Design review of a minibinder against a bacterial DUF4358 domain-containing protein

Target, a DUF4358 domain-containing protein: MRSKLRLLAAALCCVTILTACQGKNDQSPFSKDLVQKLADGSVFSEELEELPADTAFALYRLSDYGLSQDALTDCALLRSSGATCEEAAVLILDSSQSAEKAEQALTDYLENQISSNQDYRPTEIPKLENAILERRSDTVLLVVANDREAADSIISG

Starting minibinder: NEKEEELEELEKQYKEKAKQARQIIILIKAKMHELKKNPNEETKEEIKKLLEELGELMEQLKEILIKIIKVIAQ

Predicted structure:
């Protein structure tokens, strides 16, 4: 394997480790309340719109990852109506295995967002590249923030 | 004032319908993705129904915008 590939893998591991170390000292599941707390902070550059759970399931293509609608037991999603790529979501799954699959789906979703917007909205790419994506127990958090530090502060507080 | 209150109500109606339209577009995209993976008549019919709903919402949005223009032009 080429040394560039090993460096990329190490960099991804380092970013993951740093995010985990700096994000939280607790391991409790994410609460849906966190989405509104983020919206009430100075995290986003615009007002986000609420989307229902069935729309979130479709948006994130969770069925591609072997999840049924019933596996998504609860959800909160606030998302830009189109001006930015900003959003905040907490997905609550029926098991940790389902949460792992949802995390994979959101990883691919972020890659698709970057690919779709890099020529169209290049100012949004850093937000997507610095997105918060974290799984705790049966829950997954996604935040595409305008102010990443503000988001980190609210998540850790 | 009465004019600003009327515009506020029309903007609220517009935002609600526009949100519904955006949700339908997400569902259509998801169904089109499923159709590419597994061509079938049930998914095609679901997409057709969603497109009809989207068309109705777009007409409603147009009507709301016309009302807003009339209020502003007073």
């Amino acid at each position: 394997m080429r040394s560039k590939l090993r460096l990329l893998a190490a960099a991804l591991c380092c970013v993951t480790i740093l995010t985990a170390c700096q994000g939280k000292n607790d391991q409790s599941p994410f609460s849906k309340d966190l989405v509104q707390k983020l919206a009430d902070g100075s995290v986003f550059s615009e007002e986000l719109e609420e989307l229902p759970a069935d729309t979130a399931f479709a948006l994130y293509r969770l069925s591609d990852y072997g999840l049924s609608q019933d596996a998504l037991t609860d959800c909160a999603l606030l998302r830009s109506s189109g001006a930015t790529c900003e959003e905040a979501a907490v997905l609550i799954l029926d098991s940790s295995q389902s949460a792992e699959k949802a995390e994979q789906a959101l990883t691919d979703y972020l890659e698709n967002q970057i690919s779709s917007n890099q020529d169209y909205r290049p100012t949004e790419i850093p937000k997507l590249e610095n997105a918060i994506l974290e799984r705790r127990s049966d829950t997954v958090l996604l935040v595409v923030a305008n102010d990443r530090e503000a988001a980190d502060s609210i998540i850790s507080g | 004032n009465e004019k600003e209150e009327e515009l506020e109500e029309l903007e609220k109606q517009y935002k609600e319908k526009a949100k519904q339209a955006r949700q339908i577009i997400i569902l259509i995209k998801a169904k089109m993705h499923e159709l590419k993976k597994n061509p079938n008549e049930e998914t095609k019919e679901e997409i057709k129904k969603l497109l009809e709903e989207l068309g109705e919402l777009m007409e409603q949005l147009k009507e709301i915008l016309i009302k807003i223009i009339k209020v502003i032009a007073q």

All structures and outcomes described here were computed with a structural model and remain plausible but unmeasured predictions.

L27H+I72L, compared with the starting binder, was predicted to enhance affinity for the target. On the binder's first helix, L27 had only grazed target D54 and A58. Histidine settled against both and added a hydrogen bond to target T55, which a leucine side chain cannot make. Position 72, on the second helix, made no lasting contact, so H27 was the likelier contributor. Both changes were kept, and this became the working design.

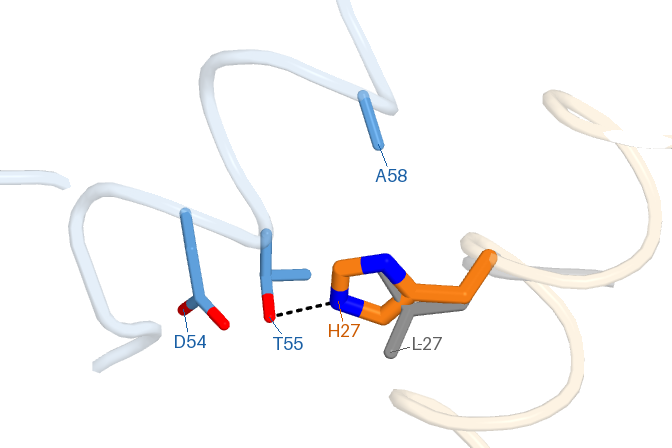
L27H beside target D54, T55 and A58, with the old side chain gray, the new one orange and target residues blue. Here and below, any dashes link polar atoms that lie close in one sampled model; the text follows the consensus of the predictions, so the two can differ.

The K12A+M32V mutant preserved predicted binding. Neither first-helix position engaged the target before or after, which probably explained why smaller side chains were tolerated. The working design stayed as it was.

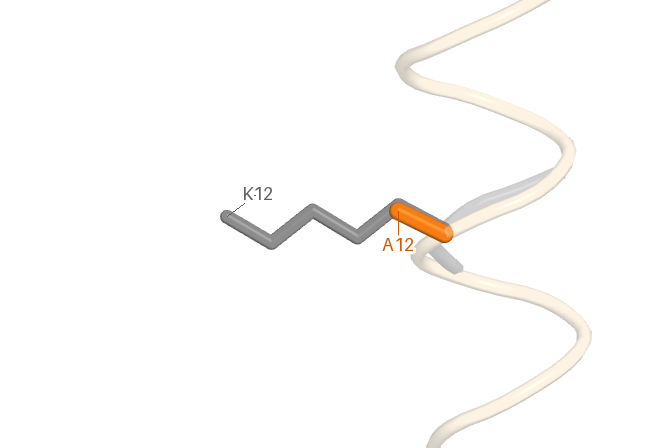
K12A, with no target residue near enough to draw.

In the model, Q23N+A30G appeared to compromise binding severely. Binder Q23 had rested against target L51, P52 and T55, and binder A30 against target A58, but the new design could not be placed reliably. Asparagine has less reach than glutamine, while glycine removes a methyl group and tends to loosen a helix. Either could have been responsible, and neither was kept.

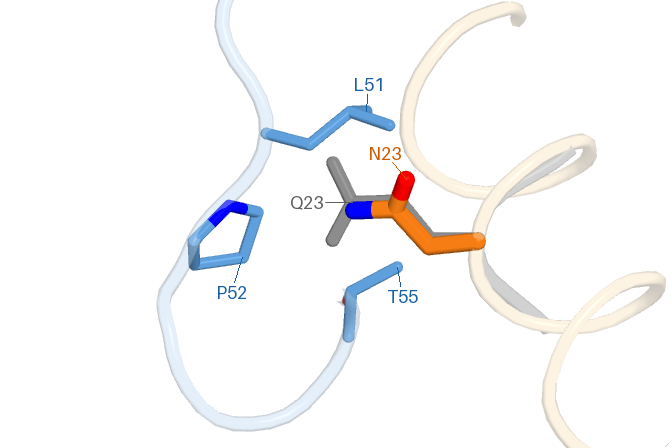
Q23N with target L51, P52 and T55.

With E2P+Q23S+H27N+A73Q, the modelled interaction was greatly undermined. Binder S23 hydrogen-bonded to target T55 but gave up the packing on L51 and P52, and binder N27 only skimmed the patch histidine had occupied. Binder K19 also traded its hydrogen bond to the target's E50 backbone for contact with E49. Positions 2 and 73 stayed off the interface, so shrinking two side chains a helical turn apart seemed the main cost. The design was dropped.

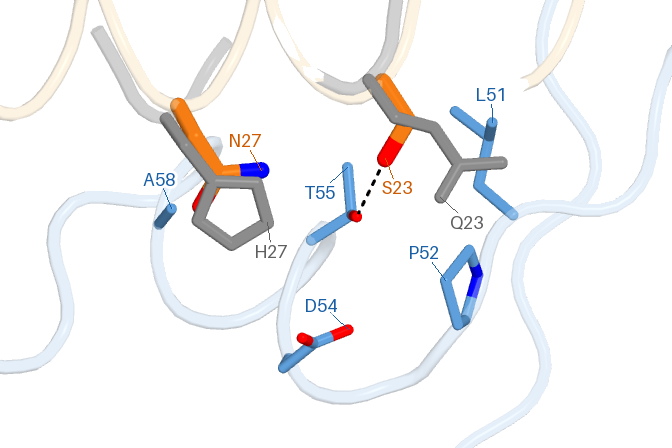
Q23S and H27N with target L51, P52, D54, T55 and A58.

E11D+K29D+E53K+M58L was predicted to raise affinity over the working design. On the first helix, K29 had lacked a stable partner, whereas aspartate formed a salt bridge with target R61. Replacing a positive charge with a negative one near that arginine was the most plausible source of the gain, although the other changes, all out of contact, were not tested separately. All four were carried forward.

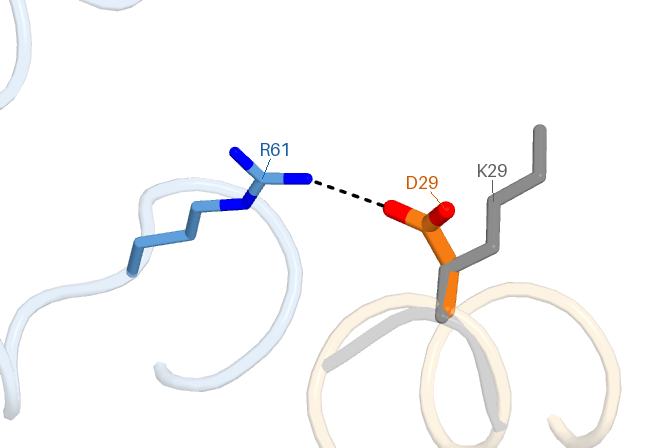
K29D with target R61.

The Q23Y+I26V+A30Q+K37L mutant left predicted binding about the same. Binder Y23 still covered target L51, P52 and T55 and added a hydrogen bond to the E50 backbone, while binder K19 lost its own bond there and lay against target E49. Valine at 26 retained isoleucine's contacts with target T55, A58 and L59. Glutamine at 30 reached beyond target A58 to hydrogen-bond with R61 and S63, but leucine at 37 gave up a salt bridge with target D64. Gains and losses may have cancelled, or each may have been small. None of the changes was adopted.

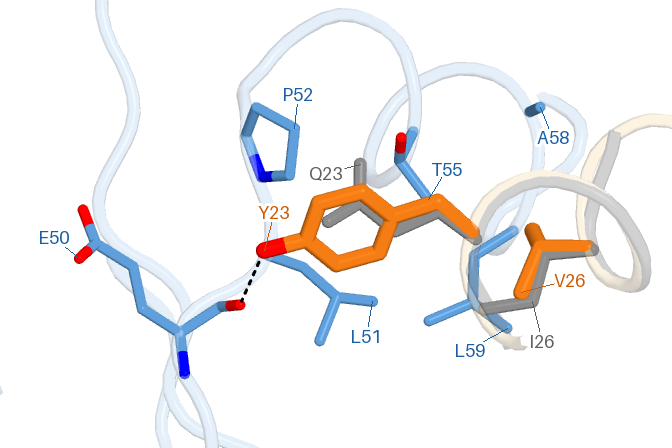
Q23Y and I26V with target E50, L51, P52, T55, A58 and L59.

As computed, K19R+Q23S+K31S+E34D appeared to compromise binding. Serine at 23 again exchanged broad packing for a hydrogen bond to target T55, and aspartate at 34 put a negative charge near target D64. Arginine at 19 kept the bond to the target's E50 backbone and added contact with E49, while position 31 stayed clear. Lost packing and charge repulsion were both reasonable explanations, and the design was set aside.

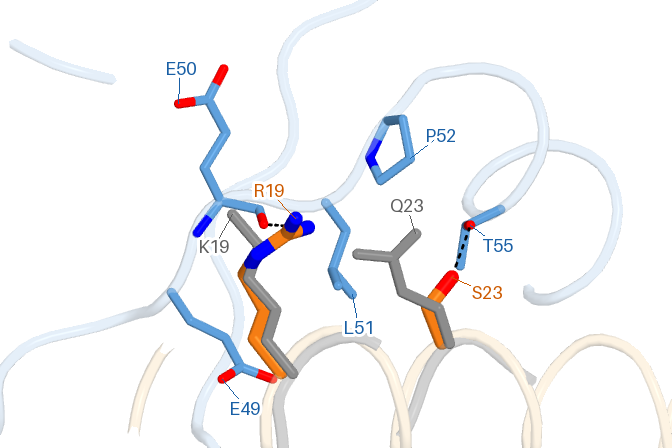
Q23S and K19R with target E49, E50, L51, P52 and T55.

After Q23M+H27F+K49E+L72I, the modelled interaction was essentially undisturbed. Methionine at 23 still lay on target L51 and P52, though no longer on T55. Phenylalanine at 27 covered target D54, T55 and A58 without histidine's hydrogen bond, suggesting that a flat ring supplied much of that position's value. The two second-helix changes made no contact. The working design was retained.

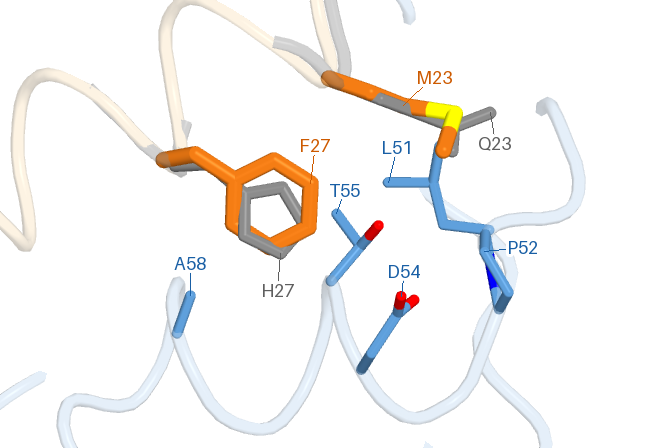
H27F and Q23M with target L51, P52, D54, T55 and A58.

Q23S+K44A+E46K+K48A, set against the working design, was predicted to reduce affinity. Where glutamine had covered target L51, P52 and T55, serine merely brushed L51 and T55. The other changes sat on the second helix and did not engage the target, pointing again to insufficient bulk at binder position 23. Nothing was carried forward.

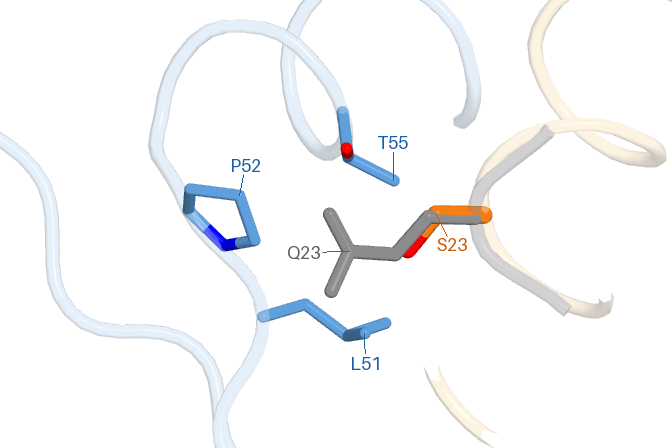
Q23S with target L51, P52 and T55.

The E9D+Q23S+E63P+A73M mutant showed diminished binding in the prediction. Serine again made only glancing contact, and new packing of binder K19 against target E49 and L51 apparently did not compensate. The other changed positions were outside the interface, although proline at 63 could have disturbed the second helix. This design was also discarded.

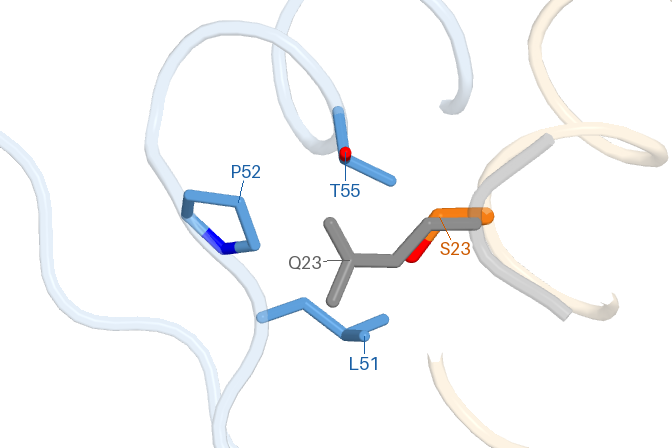
Q23S beside target L51, P52 and T55.

In the model, R22N+H27S+A30S+H33Q appeared to weaken binding sharply, leaving no dependable arrangement of the complex. In the working design, R22 had formed a salt bridge with target E49 and leaned on S81, while H33 had lain against target R61 and hydrogen-bonded to D64. Removing that charge and the rings at 27 and 33, while putting a polar group against target A58, probably stripped too much from the binding face. No single change could be blamed, and none was kept.

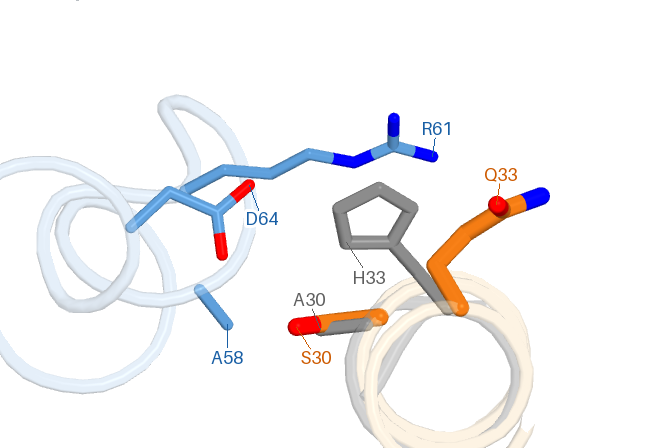
H33Q and A30S with target A58, R61 and D64, the variant laid onto the earlier design's pose.

Owing to R22M+K37R, the predicted interaction was undermined. Methionine at 22 could not pair with target E49 and only grazed L51, S80 and S81. Arginine at 37 maintained the salt bridge with target D64, so the loss most likely arose at binder position 22. The working design remained in place.

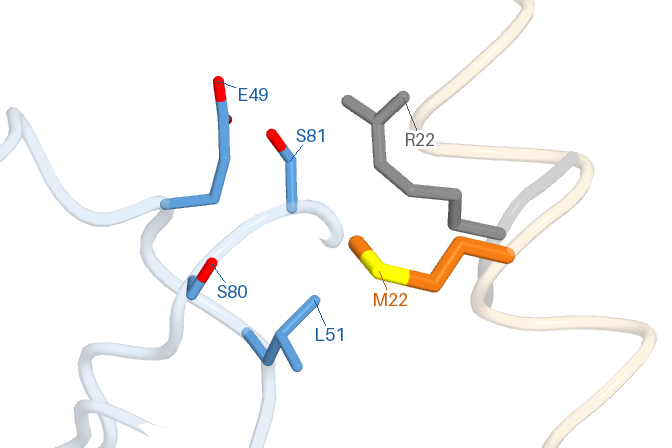
R22M with target E49, L51, S80 and S81.

R22K+H27E+D29I+H33Y was predicted to lower affinity far below that of the working design. No reliable bound position emerged, so only the former contacts offered clues. Isoleucine at 29 removed the charged partner of target R61, and glutamate at 27 replaced a ring with an acid near target D54. Lysine at 22 and tyrosine at 33 may also have fitted less well against target E49 and D64, respectively. The changes were rejected.

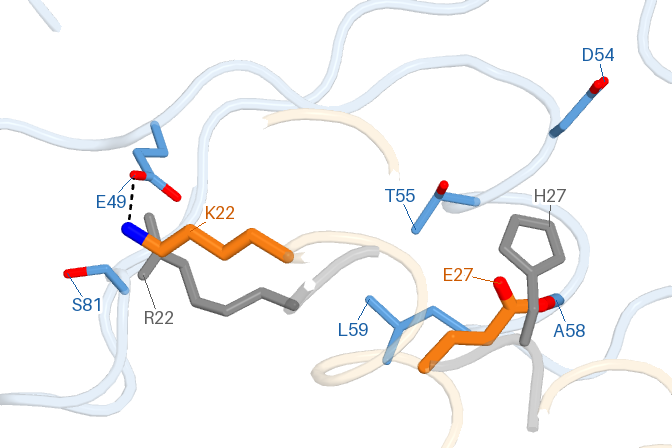
R22K and H27E with target E49, D54, T55, A58, L59 and S81.

The K19L+K37E mutant roughly preserved computed binding. Leucine at 19 replaced the hydrogen bond to the target's E50 backbone with packing against E49, and glutamate at 37 lost the salt bridge with target D64. These polar contacts, at opposite ends of the binding face, seemed to contribute little, perhaps because water competes well at an interface's edge. The working design kept both lysines.

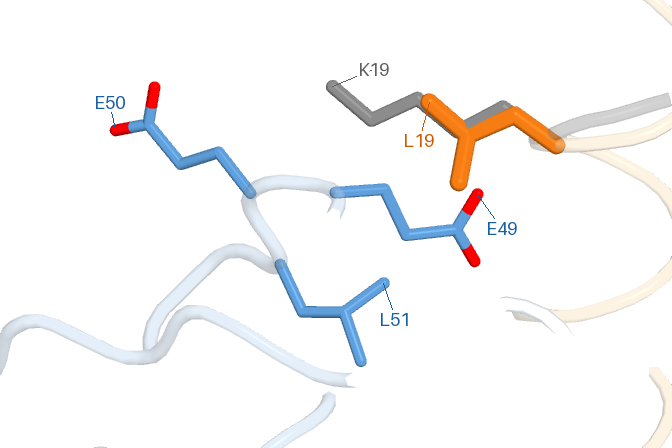
K19L with target E49, E50 and L51.

As modelled, R22K+I26A+H27R+H33Y appeared to compromise binding heavily, and the binder's placement became uncertain. Binder I26 had sat against target T55, A58 and L59, a largely nonpolar patch that alanine would struggle to cover. Flexible arginine also replaced the ring at 27. R22K and H33Y had now appeared together in two designs that fared very poorly, but neither had been isolated. The design was not pursued.

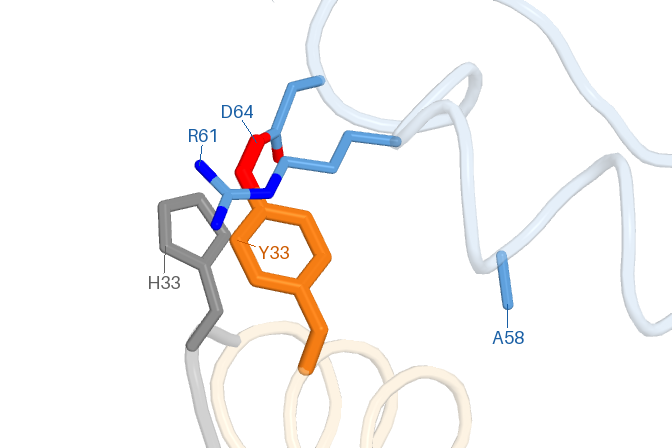
H33Y with target A58, R61 and D64.

With Q23I+M32V+L35Y+Q74R, the predicted interaction was reinforced. Isoleucine at 23 met the same target residues as glutamine, L51, P52 and T55, so the contacts alone did not explain the gain. A hydrocarbon side chain plausibly suited leucine and proline better than an amide did. The other changes made no stable contact, though indirect effects remained possible. All four entered the working design.

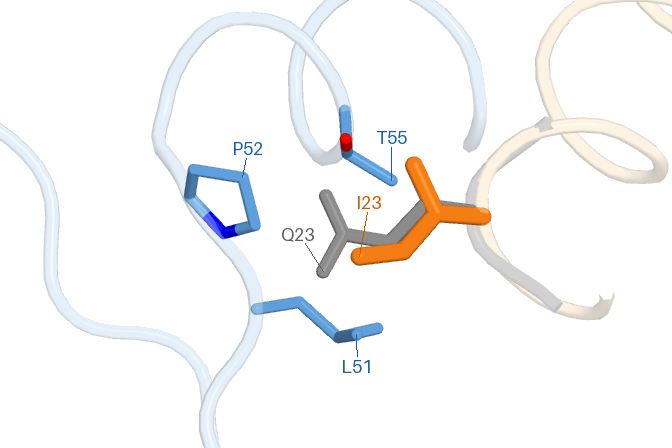
Q23I with target L51, P52 and T55.

K12A+K19R+I23T+K48E, compared with that updated design, was predicted to reduce affinity greatly. Threonine at 23 held on to target T55 but lost L51 and P52, and arginine at 19 made only faint contacts in place of the bond to the target's E50 backbone. Positions 12 and 48 stayed out of contact. Threonine branches like isoleucine but is smaller and polar, so the result fitted the pattern seen with serine. The changes were not kept.

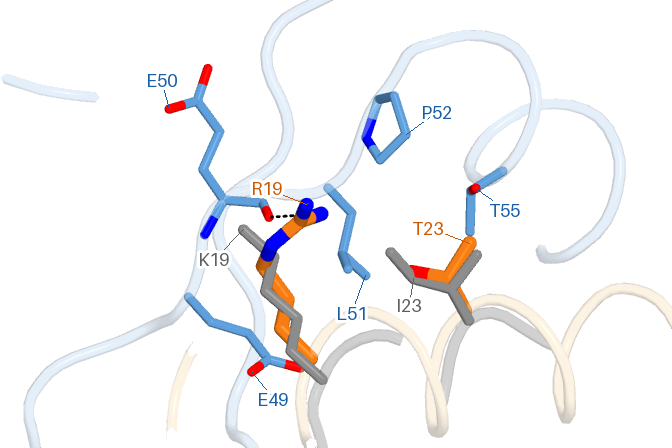
I23T and K19R with target E49, E50, L51, P52 and T55.

The best design overall carried E11D+Q23I+L27H+K29D+M32V+L35Y+E53K+M58L+I72L+Q74R. It was predicted to bind far better than the starting binder, and its interface was modelled with confidence.

Final sequence: NEKEEELEELDKQYKEKAKQARIIIIHIDAKVHEYKKNPNEETKEEIKKLLEKLGELLEQLKEILIKIIKVLAR

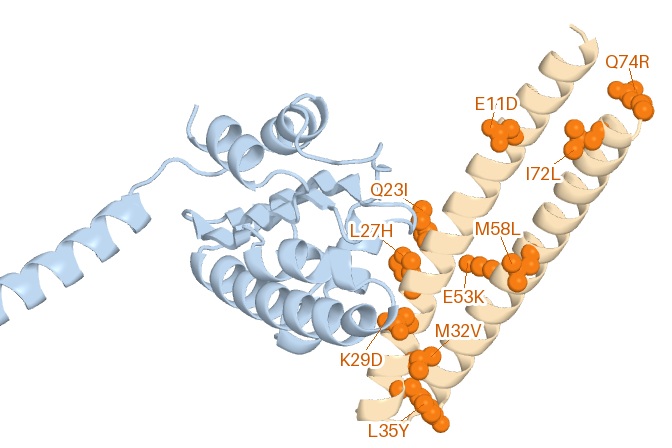
The whole final complex, with the target pale blue, the binder pale orange and side chains that differ from the start shown as orange spheres.

The predictions favored an interface carried by one face of the binder's first helix. Position 23 needed enough bulk to cover target L51 and P52: isoleucine featured in the best design, and glutamine, methionine and tyrosine were accommodated. Position 26 suited isoleucine or valine against target T55, A58 and L59. Position 27 suited a ring, histidine or phenylalanine, over target D54, T55 and A58, with alanine or glutamine nearby at binder position 30. Around this center, the favored polar contacts were binder R22 with target E49, binder D29 with target R61, and binder H33 with target R61 and D64. Binder positions 19 and 37 were more forgiving.

The predictions argued most consistently against small polar residues at binder position 23, and also against giving up arginine at 22. Designs fared poorly when they lost the ring at 27, replaced H33, or carried alanine at 26, glycine or serine at 30, or aspartate at 34 near target D64, although those cautions rested on changes made several at a time.